# Nanobody design against a *Rhodoplanes elegans* lysozyme inhibitor domain

The target was a C-type lysozyme inhibitor domain-containing protein from *Rhodoplanes elegans*, possibly one domain of a longer chain. Its site was a surface of strands and adjoining loops with mixed hydrophobic, polar and charged side chains.

Target sequence: MYITASAIVISLVVAAGAQEGQRLSCTGAMIEPTALAKTPQTIQVTVKSGNVSVDAGGKTTDARVVSNNTIQLKFEAGDLVGEYFHYTGQLFIIYPSGHLAQMTCSKK

Starting nanobody (VHH): QVQLQESGGGLVQPGGSLRLSCIASGRTQSLILIGWFRQVPGKERTFVSGIFLVTDSIYYVNSVKGRFTISRDRAKNTVYLQMNSLKPEDTAVYYCAAKDYVLQRWYWGQGTQVTVSS

Co-folded model of the target and the binder:
């Protein structure tokens, strides 16, 4: 049935997740087990041509998209890994140093 | 509220193995991440391994890749960390931690000591 085939195609399109040019403004900090929190950082994440551009503190890192669907946008640059969850607006970044950052993002 | 209870720490020789367990109880339905951190005295607590519960995405820091394996038993609300080929630099207090996305809150276990020493 063509409608069924179109529904499969529509489902694949809906599963595309973040769109080209999508910007995320993300604010958060390294995970702290104590009551003392580190100064929050704001970063910009932009989806561009199968990559993600992460701009933090004036430095830009290009990261490869590993997965981009309705659930998450997952990207990596060497040992840096990021996973953004659409439904919560949360971004987690695992740095090569072994630090984990947790951020909340808004779409721009 | 979520409570996390760790077990399985101990003293082992280099090259040995330990298996840590973390049982999660309470209102766990809004957890997004559960995993393991470790802390050496005088240093910051650092991420070791974790599972994102919606996607089952699993992550390891480079220093433990190939040696540590994280897994979960959904029926028991338990997360395991199998630690093989242990090295003296793995000596630390290991903490289970979980993030609740509704309350925007981290929960931490009490910690379990792992000591790798000849």
């Amino acid at each position: 049935m063509y409608i069924t085939a179109s529904a499969i195609v529509i489902s694949l399109v809906v599963a595309a997740g973040a769109q080209e040019g999508q910007r995320l403004s993300c604010t958060g900090a390294m995970i702290e087990p104590t009551a003392l929190a580190k100064t929050p950082q704001t970063i910009q994440v932009t989806v561009k041509s199968g990559n993600v551009s992460v701009d933090a503190g004036g430095k830009t890192t290009d990261a490869r998209v590993v997965s981009n669907n309705t659930i998450q946008l997952k990207f990596e640059a060497g040992d840096l890994v990021g996973e953004y969850f659409h439904y919560t607006g949360q971004l987690f970044i695992i740095y090569p140093s072994g630090h984990l950052a947790q951020m909340t993002c808004s779409k721009k | 509220q979520v409570q996390l209870q760790e077990s399985g720490g101990g003293l082992v020789q280099p090259g040995g193995s330990l298996r840590l367990s973390c049982i999660a109880s309470g209102r766990t339905q809004s957890l997004i991440l559960i995993g393991w951190f470790r802390q050496v005295p005088g240093k910051e607590r650092t991420f070791v391994s974790g599972i994102f519960l919606v996607t089952d995405s699993i992550y390891y820091v480079n220093s433990v890749k190939g040696r540590f394996t994280i897994s979960r038993d959904r029926a028991k609300n338990t997360v395991y960390l199998q630690m093989n080929s242990l090295k003296p630099e793995d000596t630390a207090v290991y903490y289970c931690a979980a993030k609740d996305y509704v309350l925007q809150r981290w929960y931490w276990g009490q910690g379990t000591q792992v000591t790798v020493s000849s």

Residues are numbered sequentially along each chain, not by an antibody scheme. All structures and binding changes here were computed, not observed. Each round mutated the baseline, the best nanobody up to that point.

## Round 1

The p.Leu33Thr/p.Tyr59Phe variant was predicted to bind far more loosely than the starting baseline, and had no reliable pose. Binder Leu33 (CDR1) had rested on target Phe92, while binder Tyr59 (CDR2) lay against target Lys74, Val81 and Ile94 and hydrogen-bonded to Glu83. Threonine offers less nonpolar surface and phenylalanine lacks the hydroxyl, so either could have hurt.

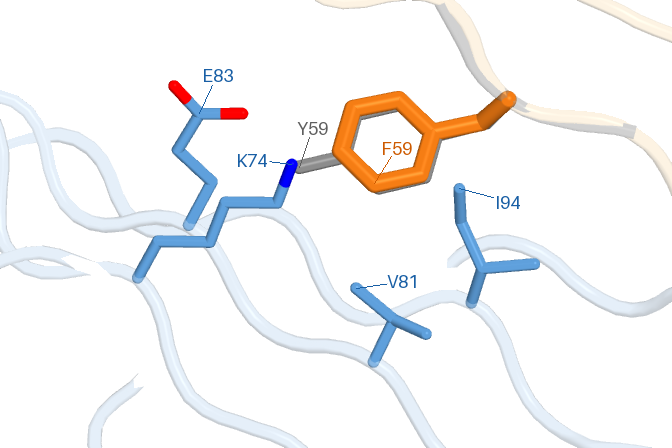
Overlay of p.Tyr59Phe on the earlier pose near target Lys74, Val81, Glu83 and Ile94, with old side chains gray, new ones orange and target residues blue. Each close-up shows one of several predicted models, with close polar atoms joined by dashes; the discussion ignores those that don't recur across predictions.

## Round 2

For p.Phe52Tyr/p.Ser57Gly/p.Lys99Ser, predicted binding moved sharply downward, with no dependable placement. In CDR2, Phe52 had met target Phe85 and Phe92, a nonpolar patch that may not welcome a hydroxyl. Glycine removed the side chain with which binder Ser57 could bond to target Glu83, and serine at CDR3 position 99 probably fell short of lysine's target partner, Gln102.

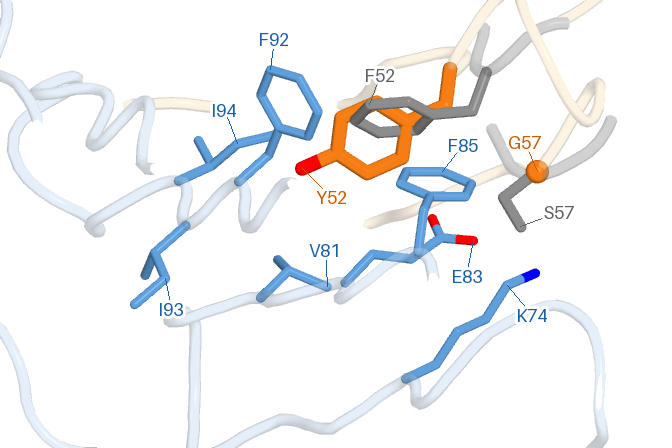
The p.Phe52Tyr/p.Ser57Gly mutations near target Glu83, Phe85 and Phe92.

## Round 3

Put simply, p.Ile32Leu/p.Phe52Tyr/p.Val54Thr/p.Tyr59Asp made the nanobody stick much less tightly in the model, leaving its pose unresolved. Binder Ile32 (CDR1) had contacted target Phe85, Thr88 and Phe92, and binder Val54 (CDR2) had contacted target Tyr87. The mutations reshaped the first contact, made CDR2 more polar, and put an acid where target Glu83 might repel it.

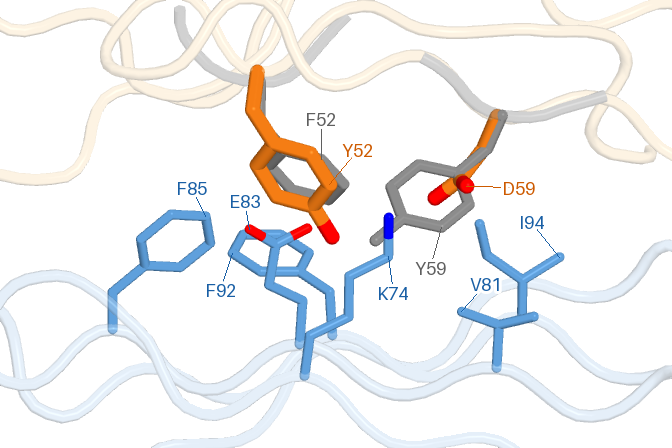
Overlay of p.Phe52Tyr/p.Tyr59Asp on the earlier pose near target Glu83, Phe85 and Phe92.

## Round 4

With p.Phe52Met/p.Lys99Tyr included, the nanobody was expected to outbind the baseline by a wide margin. Binder Met52 kept the contacts with target Phe85 and Phe92. Binder Tyr99 hydrogen-bonded to target Gln102, as lysine had, and also reached Phe92, while binder Ile32 and Tyr101 gained contact with target Gln90. A ring offering both packing and a polar tip plausibly helped, though methionine's flexibility may have too. This became the baseline.

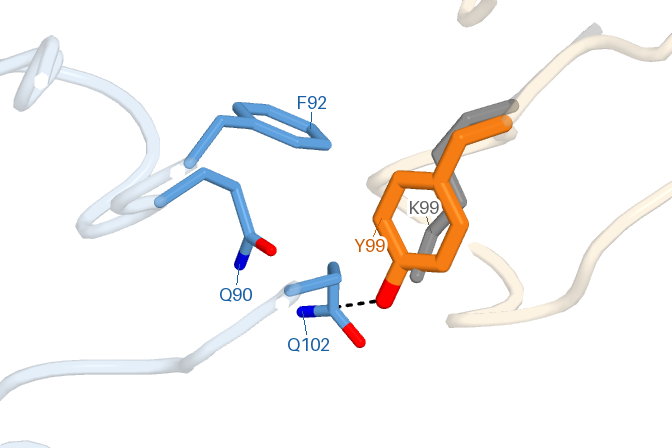
The p.Lys99Tyr mutation beside target Gln90, Phe92 and Gln102.

## Round 5

The p.Tyr99Thr/p.Tyr101Asn variant was modelled as far looser than the baseline, in a shifted pose. Binder Thr99 met target Leu100 but lost Phe92 and Gln102. Binder Asn101 only grazed target Gln90 and Gln102, whereas the tyrosine had rested on Thr88 and Gln90. Neighbouring CDR3 residues picked up target Gln102, apparently without making up for the lost rings.

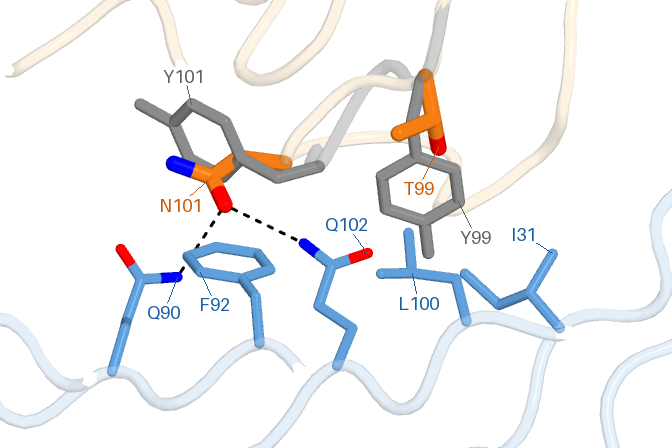
The p.Tyr99Thr/p.Tyr101Asn mutations near target Gln90, Phe92, Leu100 and Gln102, with the old binder laid onto the new pose.

## Round 6

Under p.Ile32Val/p.Val54Ile/p.Ser57Tyr/p.Tyr101Glu, computed binding fell steeply and no credible pose emerged. Valine shortened binder Ile32, which had lain against target Phe85 and Phe92, while isoleucine enlarged a residue that only brushed the target. A tyrosine may have crowded binder Ser57's spot beside target Glu83, and glutamate put a charge where a ring had met target Thr88 and Gln90.

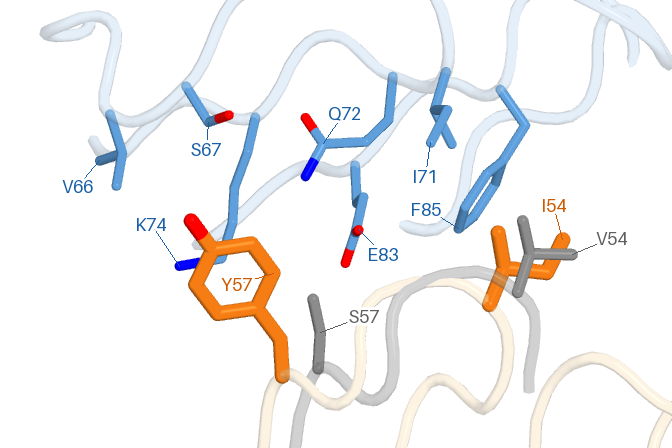
The p.Ser57Tyr/p.Val54Ile mutations near target Gln72, Lys74, Glu83 and Phe85.

## Round 7

The p.Thr55Asn/p.Tyr99Lys pair gave a much weaker predicted grip and no settled pose. Binder Thr55 (CDR2) had hydrogen-bonded to target Glu83 and touched Gln72 and Phe85, a geometry the longer asparagine may not match. Restoring binder Lys99 removed the ring that had reached target Phe92, though the starting design had held a pose with that lysine.

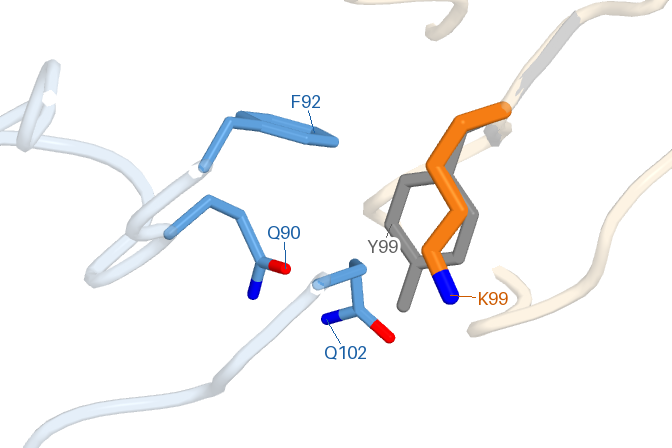
Overlay of p.Tyr99Lys on the earlier pose near target Gln90, Phe92 and Gln102.

## Round 8

Carrying p.Val54Leu/p.Ser57Thr/p.Tyr99Glu/p.Tyr101Ile, the nanobody was expected to fall far short of the baseline, and could not be placed reliably. It lost both CDR3 tyrosines, which had covered target Thr88, Gln90, Phe92 and Gln102. It also enlarged the loosely engaged position 54 and added a methyl group beside target Glu83. These effects could not be separated.

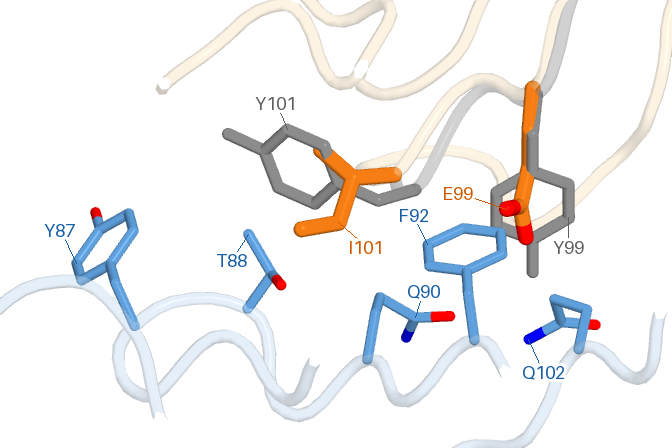
Overlay of p.Tyr99Glu/p.Tyr101Ile on the earlier pose near target Thr88, Gln90, Phe92 and Gln102.

## Round 9

The p.Val54Leu/p.Thr55Ser/p.Tyr101Gln/p.Gln104Met variant was predicted to be tighter than the baseline, and replaced it. In a shifted pose, binder Leu54 reached target Phe85 and Phe92, and binder Ser55 kept the bond to target Glu83. In CDR3, Gln101 hydrogen-bonded to target Gln90 and, through backbone, Gln102. Binder Met104 settled against target Ile31, Lys38 and Gln102, where glutamine had hardly engaged.

Longer nonpolar side chains seemed to fill space while the polar bonds survived. However, Leu54 had also featured in round 8, so it did not ensure a gain.

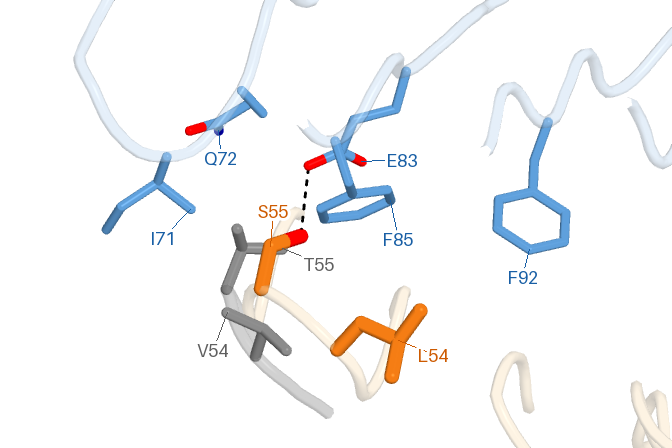
The p.Thr55Ser/p.Val54Leu mutations near target Glu83, Phe85 and Phe92.

## Round 10

With p.Met52Val/p.Leu54Val/p.Tyr59Ile/p.Tyr99Val, predicted binding dropped heavily and the pose became uncertain. All the replacements were shorter and branched near the backbone. They probably withdrew from target Phe85 and Phe92, and none could supply the tyrosines' hydrogen bonds to target Glu83 and Gln102.

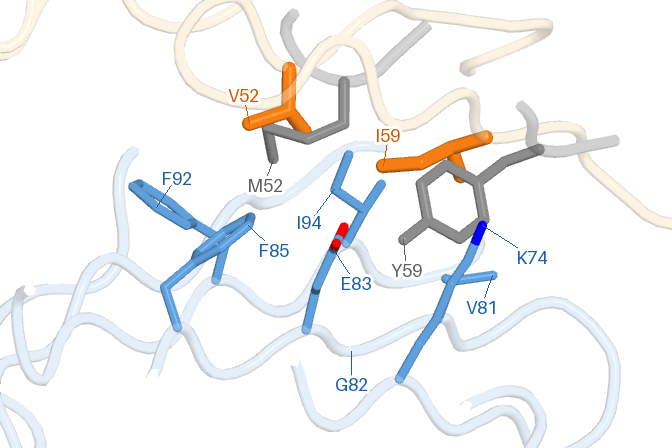
The p.Tyr59Ile/p.Met52Val mutations near target Val81, Glu83, Phe85 and Phe92.

## Round 11

In the model, p.Leu33Phe/p.Leu103Ala made the nanobody stick less tightly. Binder Phe33 met target Phe92 and Leu100 instead of Ile94, the pose moved, and binder Leu54 lost target Phe92. In CDR3, Ala103 made no lasting contact, but the leucine had only skimmed target Lys38.

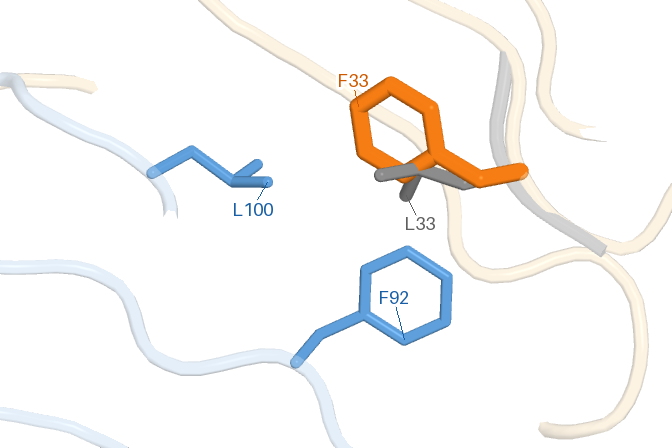
The p.Leu33Phe mutation near target Phe92 and Leu100, with the old binder laid onto the new pose.

## Round 12

With p.Gln29Ser/p.Leu33Phe, the nanobody was expected to underperform the baseline. Neither residue at CDR1 position 29 engaged the target steadily. Binder Phe33 again met target Phe92 and Leu100 in a shifted pose, binder Leu54 again lost Phe92, and binder Ser57 lost a bond to target Lys74. The repetition suggested that, in this setting, the ring displaced CDR2.

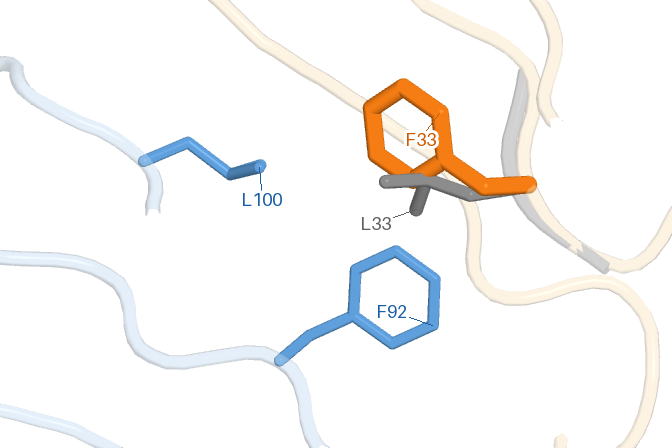
The old binder laid onto the new pose at p.Leu33Phe, beside target Phe92 and Leu100.

## Round 13

The p.Ile32Leu/p.Tyr59Arg variant was computed to be far looser than the baseline. Binder Leu32 still touched target Phe92. Binder Arg59 lay on target Val81 and Ile94 but, despite its positive charge, did not replace tyrosine's bond to Glu83. Framework contacts with target Asp79 also disappeared, as did binder Leu54's contact with target Phe92.

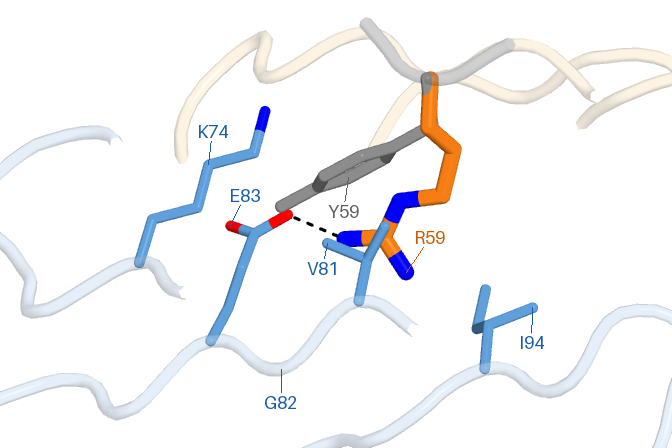
The p.Tyr59Arg mutation near target Lys74, Val81, Glu83 and Ile94.

## Round 14

For p.Leu33Phe/p.Ile34Val/p.Trp106Phe, predicted binding moved upward, and the variant became the baseline. This time binder Phe33 kept target Ile94 and added Leu100. In CDR3, Phe106 retained tryptophan's contacts with target Pro33 and Leu100 and added Ile31. Position 34 in CDR1 made no steady target contact before or after. The smaller neighbours may have made room for Phe33, which would explain the contrast with rounds 11 and 12.

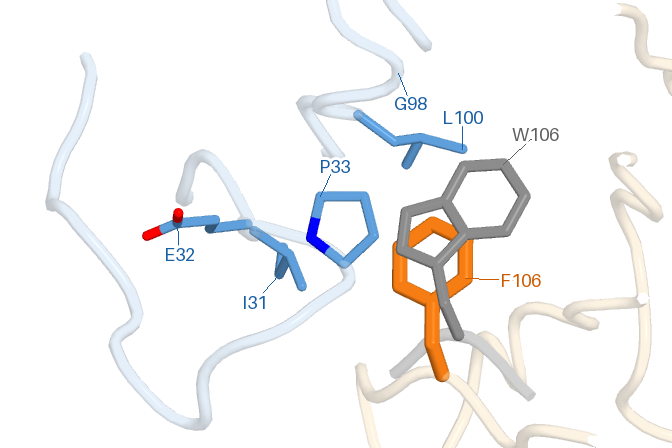
The p.Trp106Phe mutation near target Ile31, Pro33 and Leu100.

## Round 15

The p.Ser55Gly/p.Ser57Gly/p.Tyr59Phe/p.Tyr99Leu combination greatly weakened modelled binding and left no trustworthy pose. It stripped the hydroxyls from the CDR2 residues bonded to target Glu83 and Lys74, and from the CDR3 tyrosine bonded to target Gln102. The glycines may also have made CDR2 floppier.

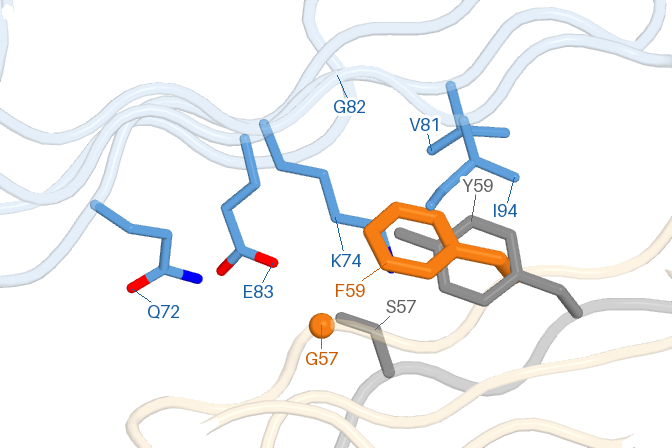
The p.Tyr59Phe/p.Ser57Gly mutations near target Lys74, Val81, Glu83 and Ile94.

## Round 16

With p.Tyr59Arg/p.Leu103Phe/p.Phe106Leu, the nanobody was expected to trail the baseline badly, and its placement was unclear. Binder Arg59 again displaced a hydrogen-bonding partner of target Glu83, and leucine offered less surface to target Ile31, Pro33 and Leu100. Binder Leu103 had made a backbone hydrogen bond with target Lys38, which said little about how a ring would fit there.

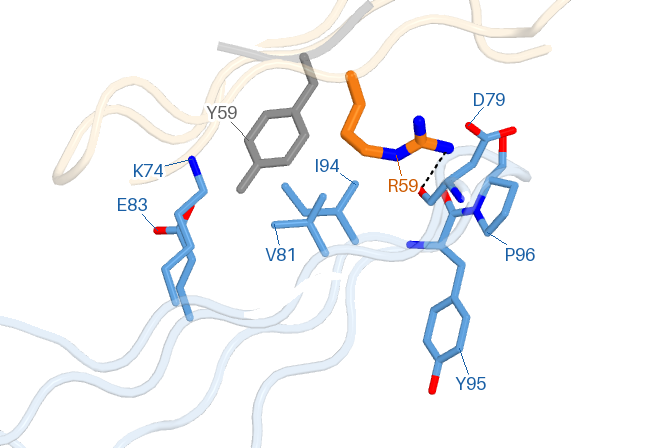
The p.Tyr59Arg mutation near target Asp79, Val81, Glu83 and Ile94.

## Round 17

The p.Ser55Asn/p.Phe106Met variant was predicted to be far looser than the baseline, without a convincing pose. As in round 7, asparagine replaced a small hydroxyl residue bonded to target Glu83. Methionine kept binder position 106 nonpolar but gave up the flat ring that had rested on target Ile31, Pro33 and Leu100. Either could have been responsible.

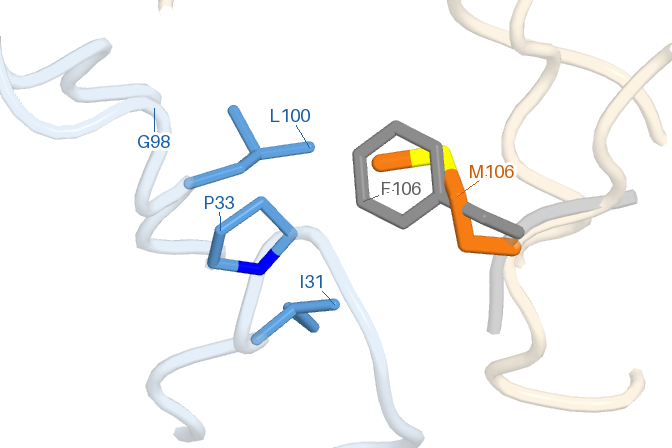
The p.Phe106Met mutation near target Ile31, Pro33, Gly98 and Leu100.

## Final design and the target's preferences

The best design came from round 14 and carried the mutations of rounds 4, 9 and 14. It had a confidently modelled interface and was predicted to bind far more tightly than the starting nanobody.

Final sequence: QVQLQESGGGLVQPGGSLRLSCIASGRTQSLIFVGWFRQVPGKERTFVSGIMLLSDSIYYVNSVKGRFTISRDRAKNTVYLQMNSLKPEDTAVYYCAAYDQVLMRFYWGQGTQVTVSS

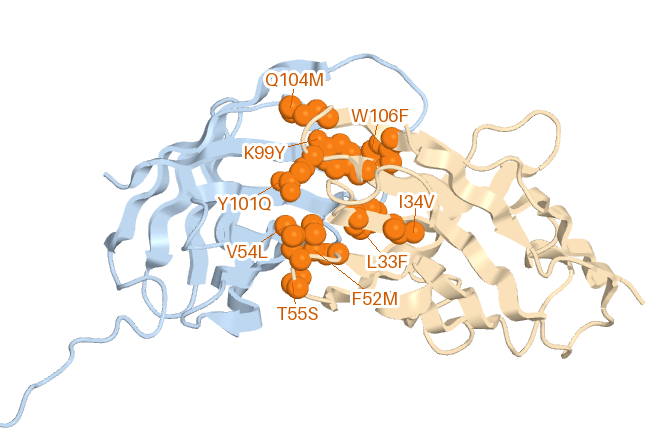
The final complex, with the target pale blue, the binder pale orange and side chains that differ from the start as orange spheres.

Every round combined mutations, so preferences at single positions remain inferences.

The predictions favored hydroxyl groups around target Glu83, supplied by binder Ser55, Ser57 and Tyr59. They favored nonpolar cover for target Phe85 and Phe92, shared among binder Ile32, Met52 and Leu54. Binder Tyr99 combined packing on target Ile31 and Leu100 with a hydrogen bond to Gln102, which binder Gln101 and Met104 also contacted. Binder Phe106 and framework Phe37, Arg45, Phe47 and Trp108 covered the area around target Pro33, Thr34 and Gly98. Binder Phe33, on target Ile94 and Leu100, was favored only alongside Val34 and Phe106.

The predictions went against every variant that replaced binder Tyr59 or Ser57, removed Tyr99 once it was present, or put asparagine or glycine at 55, tyrosine or valine at 52, or a nonaromatic residue at 106.